User: A methionine in the last helix of a Devosiaceae thioredoxin family protein lies at the center of the site for this nanobody.

Target: MRLSRRLFLTLGVTAGAGLAAGAGLMRAASAQVVHYEYTPEILAEFAASGSPYIVNFWASWCTTCALQQRVIGELQAESQAYLNVPVIRVDWDRERQGELVARLAIPRRSTLVLMDGEEEISRLVAETRREAIEAMFTMAI

Starting nanobody: QLQLVESGGGLVQAGGSMRLSCAASRNIGDYFMGWHRQAPGKQRELVAKIYDDRIYYADSVKGRFTISRDNTKNTVYLQMNSLKVEDTAVYYCAALDAELVEWYWGQGTQVTVSS

In silico complex, binder last:
């Protein structure tokens, strides 16, 4: 789904990355995580896609999450295959008491869940090591 | 504890073929099985991965290499055709446990492609 992911990237990242102008800013923008903002509709679309996807429970104030975002951004910048893995970012402050967090039994922000359809393949809780996060991307491709 | 043993490496002329095998000490059906390689002075890279019916190949080997598995023999294969000097590397069999998110590595086998 090359076209739809790149289209969503433009829409999903316009707040921060779309304004970058210089080489240093482009470098910071290219290190930004390419992601989709969670809605039930976006999740359902990827669950129906036949390809694995990652659900990322995240908060802007969360330092563990920031380390995870750095690793994910580096992986996406280094590999087209990893870039093509959908990352759905779920706002923890908005969703922590919602249906998705309850259904998946998410214990905290900084949780990454690899999904295929409705099936959970793997999860990482508060994990920041590149080797572990890359392993999840390897499972997805 | 899962153990992986590679075999089949060696010296081959460019344009030739070689088949690598990876024998596992237990059932591999639930693992993401793969081959990685590390050329001199370079980082280890994923070459091919197989899980269930899903297969991945690195762009540099697509169309030339074929990964397969035989769960009854707990063995994963890498058939390498149309070999190039650039394919020279130590090849590692790898298994990835989705539940633990942990890698298991073989010892590696050298593949040398001469021009």
């Amino acid at each position: 789904m090359r076209l739809s992911r790149r289209l969503f990237l433009t829409l999903g990242v316009t707040a921060g990355a779309g304004l970058a102008a210089g080489a240093g800013l482009m470098r910071a923008a290219s290190a930004q995580v390419v992601h989709y903002e969670y809605t039930p509709e976006i999740l359902a679309e990827f669950a129906a896609s036949g390809s694995p996807y990652i659900v990322n429970f995240w908060a802007s104030w969360c330092t563990t999450c920031a380390l995870q975002q750095r690793v994910i951004g580096e992986l996406q910048a280094e590999s087209q295959a990893y870039l093509n893995v959908p990352v759905i970012r779920v706002d923890w402050d908005r969703e922590r008491q919602g249906e998705l967090v309850a259904r998946l039994a998410i214990p905290r922000r900084s949780t990454l869940v690899l999904m295929d359809g409705e099936e959970e393949i793997s999860r990482l809780v508060a994990e920041t090591r590149r080797e572990a996060i890359e392993a999840m991307f390897t499972m997805a491709i | 504890q899962l153990q992986l043993v590679e075999s089949g490496g060696g010296l081959v002329q460019a344009g030739g073929s070689m088949r690598l095998s990876c024998a596992a000490s237990r059932n591999i059906g639930d693992y993401f099985m793969g081959w990685h390689r590390q050329a001199p002075g370079k980082q280890r890279e994923l070459v091919a991965k197989i899980y269930d019916d899903r297969i991945y190949y690195a762009d540099s080997v697509k169309g030339r290499f074929t990964i397969s598995r035989d769960n009854t023999k707990n063995t994963v294969y890498l058939q390498m055709n149309s070999l190039k000097v650039e394919d020279t590397a130590v090849y590692y069999c790898a298994a990835l446990d989705a539940e633990l998110v942990e890698w298991y590595w073989g010892q590696g086998t050298q593949v040398t492609v001469s021009s």

How do they meet?

Expert: That methionine, Met139, touches the binder's Phe32 in CDR1 and Leu96 and Ala98 in CDR3, while CDR2 reaches the target's C-terminal end. Numbering is sequential along each chain, not by an antibody scheme. All structures and binding changes here are computed predictions, not observations.

User: The first round is Ala98Pro. The binder's alanine rests against Met139, and its backbone hydrogen-bonds to target Ser122. Does binding get worse or better?

Expert: Better, most likely, so this becomes the current lead. Proline keeps both contacts and may help by stiffening CDR3 in a suitable shape.

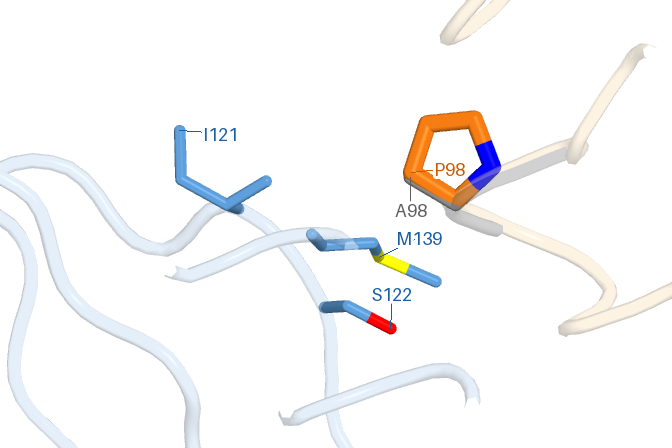
Ala98Pro, old side chain gray and new orange, with target Ile121, Ser122 and Met139 in blue. Each close-up shows one of several predicted models, with close polar atoms joined by dashes; the description keeps to bonds found in a majority of the models.

User: In CDR2, Arg54 forms a salt bridge with target Asp116, lies against Pro52 and hydrogen-bonds to the Gly50 backbone. Does Arg54Asn reduce binding?

Expert: Yes, a reduction is predicted, so arginine stays. Asparagine makes no lasting contact, probably because it lacks both the reach and the positive charge.

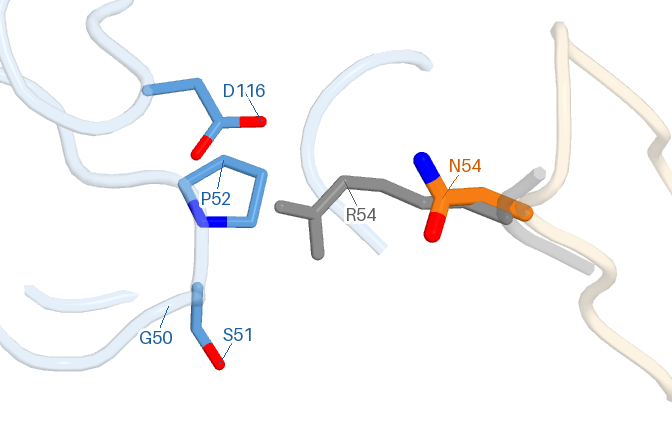
Arg54Asn with target Gly50, Ser51, Pro52 and Asp116.

User: Lys49 in CDR2 hydrogen-bonds to the target backbone at Thr138, Met139 and Ile141, and also leans on Thr138. Assuming Lys49Trp, is binding predicted to drop?

Expert: Yes, it is predicted to drop sharply, and the current lead stands. The variant has no reliable placement on the target. A rigid indole presumably cannot replace an ammonium group among the backbone carbonyls at a helix end.

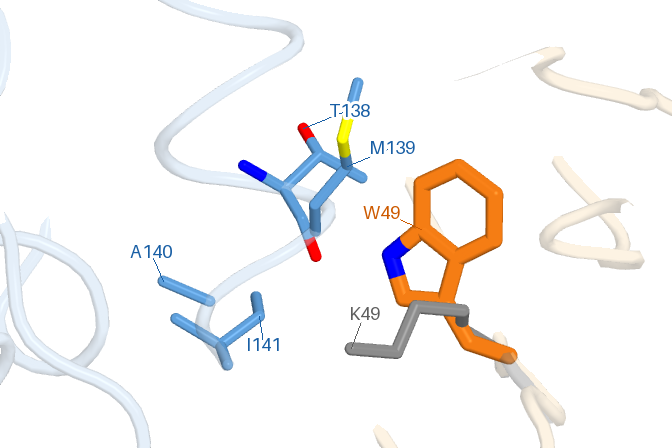
Lys49Trp laid onto the current lead's pose, with target Thr138, Met139, Ala140 and Ile141.

User: Asp97 in CDR3 only grazes target Met139. Predict the consequence of Asp97Val for target engagement.

Expert: Probably much weaker engagement, so aspartate is retained. Valine has no persistent target contact, but so small a contact change does not explain the loss. Aspartate may support the loop's shape.

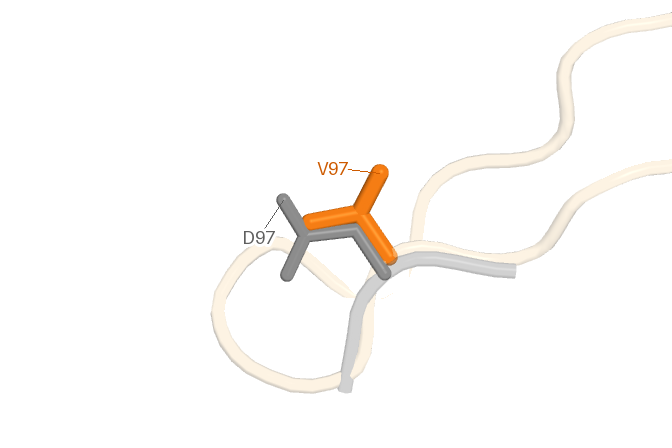
Asp97Val, with no target residue close enough to draw.

User: True or false: Lys49Leu, replacing the lysine that bonds to the target's C-terminal backbone, makes the nanobody a weaker binder.

Expert: True, it is predicted to be far weaker, so lysine stays. Again no dependable pose emerges. Since leucine is much smaller than tryptophan, the shared problem is probably loss of the charged hydrogen-bond donor.

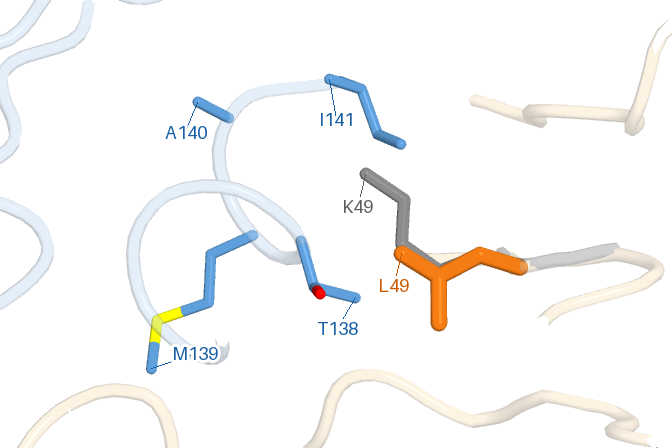
Lys49Leu laid onto the current lead's pose, with target Thr138, Met139, Ala140 and Ile141.

User: Glu99 in CDR3 has no stable contact with the target. Is binding worse or better with Glu99Lys?

Expert: Far better, most likely, and the mutation joins Pro98 in the current lead. Lysine has no stable partner either, and binder Trp103 loses contact with target Glu131, so contacts do not explain the gain. Reversing the charge may suit the site's acidic residues at longer range.

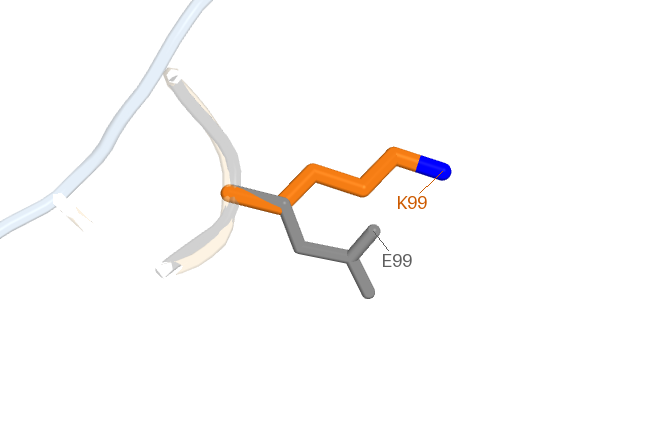
Glu99Lys, with no target residue near enough to show.

User: In the current lead, Tyr56 of CDR2 sits against target Ile141. Does Tyr56His reduce binding?

Expert: No, predicted binding holds, though without a gain tyrosine stays. Histidine also meets Ile141, suggesting that a smaller ring can cover this side chain.

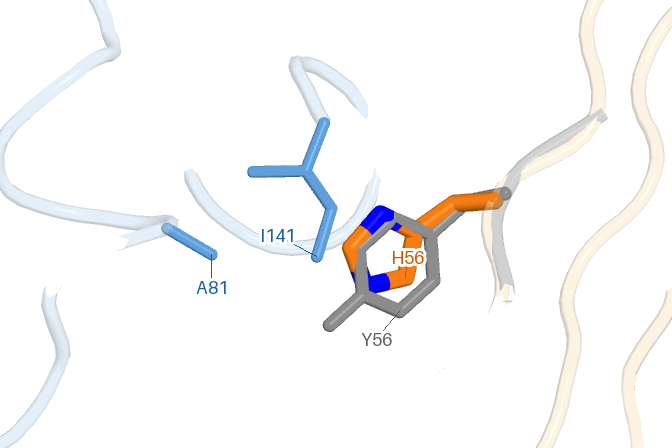
Tyr56His with target Ala81 and Ile141.

User: Phe32 in CDR1 nestles against target Ile121 and Met139. Suppose Phe32Leu is introduced. Is binding expected to fall?

Expert: Yes, a steep fall is expected, so phenylalanine is kept. Leucine touches Thr138 and Met139 but not Ile121, and binder Val101 loses Met139. New contacts from binder Lys49, Tyr51 and Trp103 apparently cannot compensate. The phenyl ring may be needed to span the target's strand and helix.

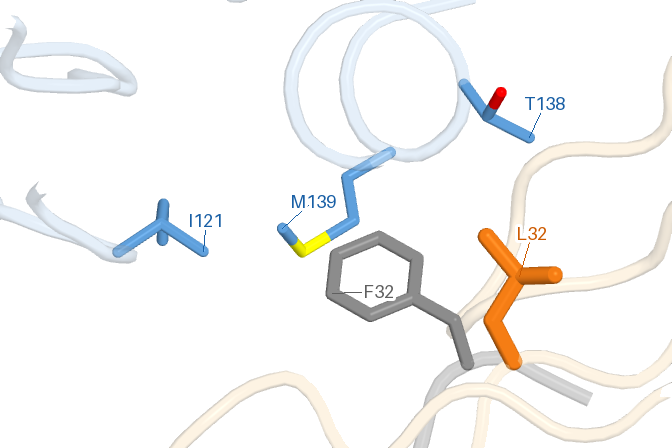
Phe32Leu with target Ile121, Thr138 and Met139.

User: Binder Pro98 touches target Met139 and makes the backbone hydrogen bond to Ser122. What would Pro98Phe do to engagement?

Expert: Probably weaken it greatly, so proline remains. The pose is too uncertain for contacts to be read. A bulky ring may crowd this spot while giving up proline's restraint on the loop.

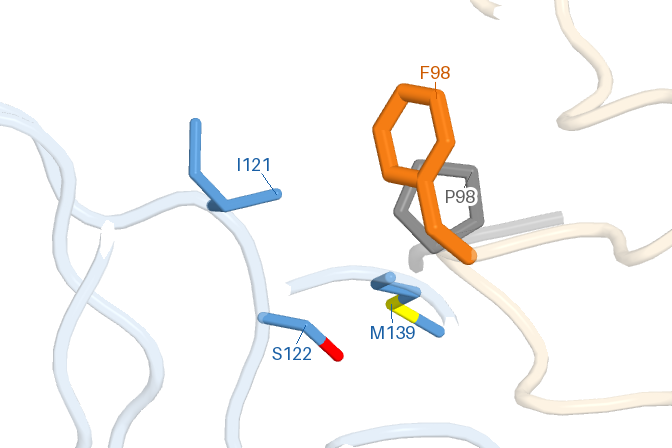
Pro98Phe with target Ile121, Ser122 and Met139.

User: Asp52 in CDR2 has no regular partner on the target. True or false: Asp52Arg weakens binding.

Expert: False, modelled binding strengthens, and Arg52 enters the current lead. It forms a salt bridge with target Glu119, and binder Pro98 gains contact with Ile121. A long, positive side chain plausibly reaches an acid that aspartate would repel.

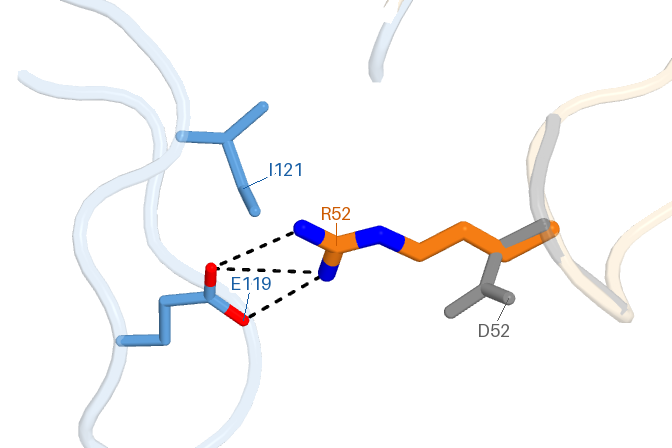
Asp52Arg with target Glu119 and Ile121.

User: Phe32Trp enlarges the binder ring lying against target Ile121 and Met139. Does binding get worse or better?

Expert: Much worse, most likely, so the current lead is unchanged. Tryptophan touches Thr138 and Met139 and hydrogen-bonds to Thr138, but loses Ile121. Binder Pro98 also loses Ile121, Val101 loses Met139, and Lys49 loses its bond to the Met139 backbone. As with leucine, the strand contact goes, which suggests a close fit to phenylalanine's shape.

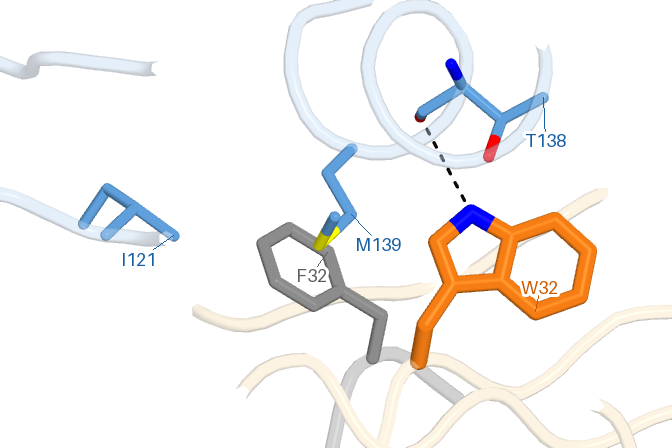
Phe32Trp with target Ile121, Thr138 and Met139.

User: Binder Pro98 now contacts target Ile121 as well as Ser122 and Met139. Does Pro98Tyr reduce binding?

Expert: Yes, the predicted reduction is large, and proline stays. Tyrosine keeps those contacts, and only binder Val101's contact with Met139 disappears, which hardly explains so much. Together with phenylalanine, it suggests that a large aromatic here strains the loop.

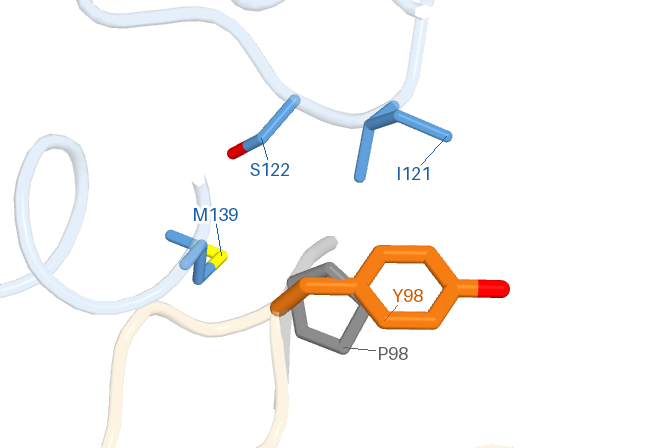
Pro98Tyr with target Ile121, Ser122 and Met139.

User: Trp103 in CDR3 rests on Thr138 of the target helix. With Trp103Tyr, is binding predicted to drop?

Expert: No, it is predicted to stay about level, and the current lead keeps tryptophan. Tyrosine only brushes Ala135 and Thr138, so light aromatic cover may be enough.

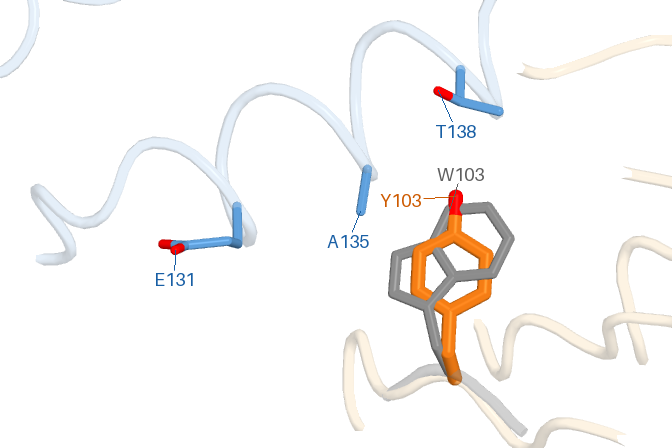
Trp103Tyr with target Glu131, Ala135 and Thr138.

User: Tyr56Phe removes the hydroxyl from the binder ring touching target Ile141. What is the consequence for engagement?

Expert: Probably little change, so the mutation is not carried forward. Phenylalanine meets Ile141 and Ala81. This round and the histidine variant both suggest the hydroxyl is dispensable.

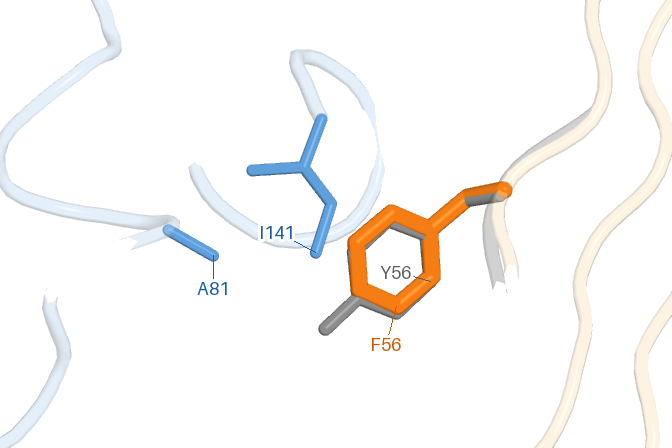
Tyr56Phe with target Ala81 and Ile141.

User: True or false: Trp103Gln, replacing the binder ring on target Thr138, makes binding weaker.

Expert: True, predicted binding weakens, so tryptophan stays. Glutamine holds no steady contact, and binder Pro98 loses target Met139. Since tyrosine is tolerated, the position seems to prefer an aromatic face to a flexible polar chain.

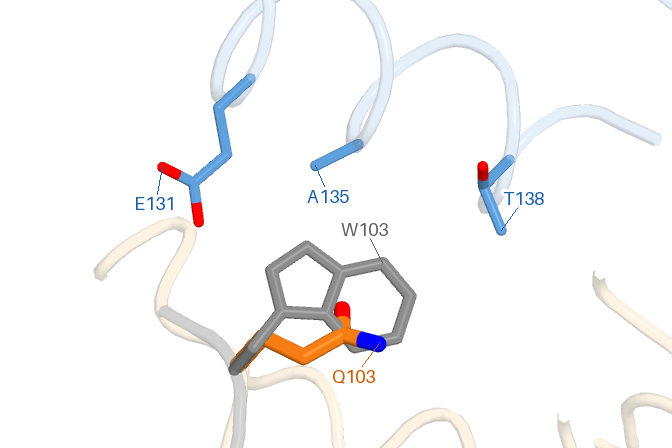
Trp103Gln with target Glu131, Ala135 and Thr138.

User: Which design ranks highest overall?

Expert: The Asp52Arg/Ala98Pro/Glu99Lys variant, which is predicted to bind far better than the starting nanobody and has a confidently modelled interface.

Its sequence: QLQLVESGGGLVQAGGSMRLSCAASRNIGDYFMGWHRQAPGKQRELVAKIYRDRIYYADSVKGRFTISRDNTKNTVYLQMNSLKVEDTAVYYCAALDPKLVEWYWGQGTQVTVSS

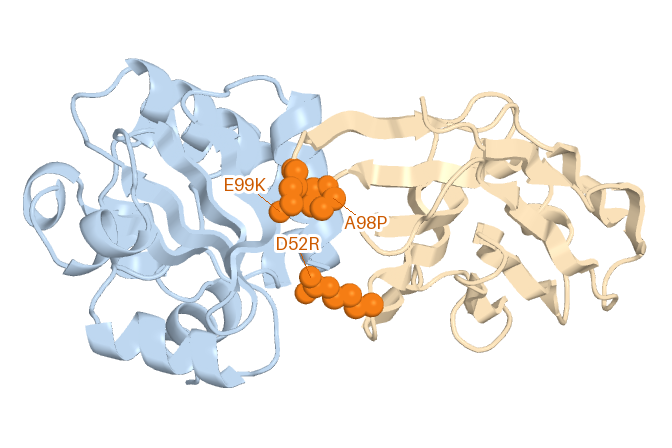
The whole complex, target pale blue and binder pale orange, with the Asp52Arg/Ala98Pro/Glu99Lys side chains as orange spheres.

User: What does this target want from a binder?

Expert: The predictions favor closely fitted hydrophobic cover over target Met139 and Ile121, supplied by phenylalanine at binder position 32 and proline at 98, whose backbone also bonds to Ser122. Binder Leu96 and Val101 extend that cover, although no mutation tests them.

Around this patch they favor positive charge on the binder: Lys49 for the target's C-terminal backbone, Arg52 for Glu119, Arg54 for Asp116, and Lys99 despite its lack of a direct partner. There is more freedom at binder position 56, which accepts tyrosine, histidine or phenylalanine, and at 103, which accepts tryptophan or tyrosine.

They disfavor hydrophobic replacements for Lys49, leucine or tryptophan at 32, large aromatics at 98, and neutral amides at 54 or 103. They also argue against valine in place of Asp97, a binder residue that appears to matter even though it scarcely meets the target.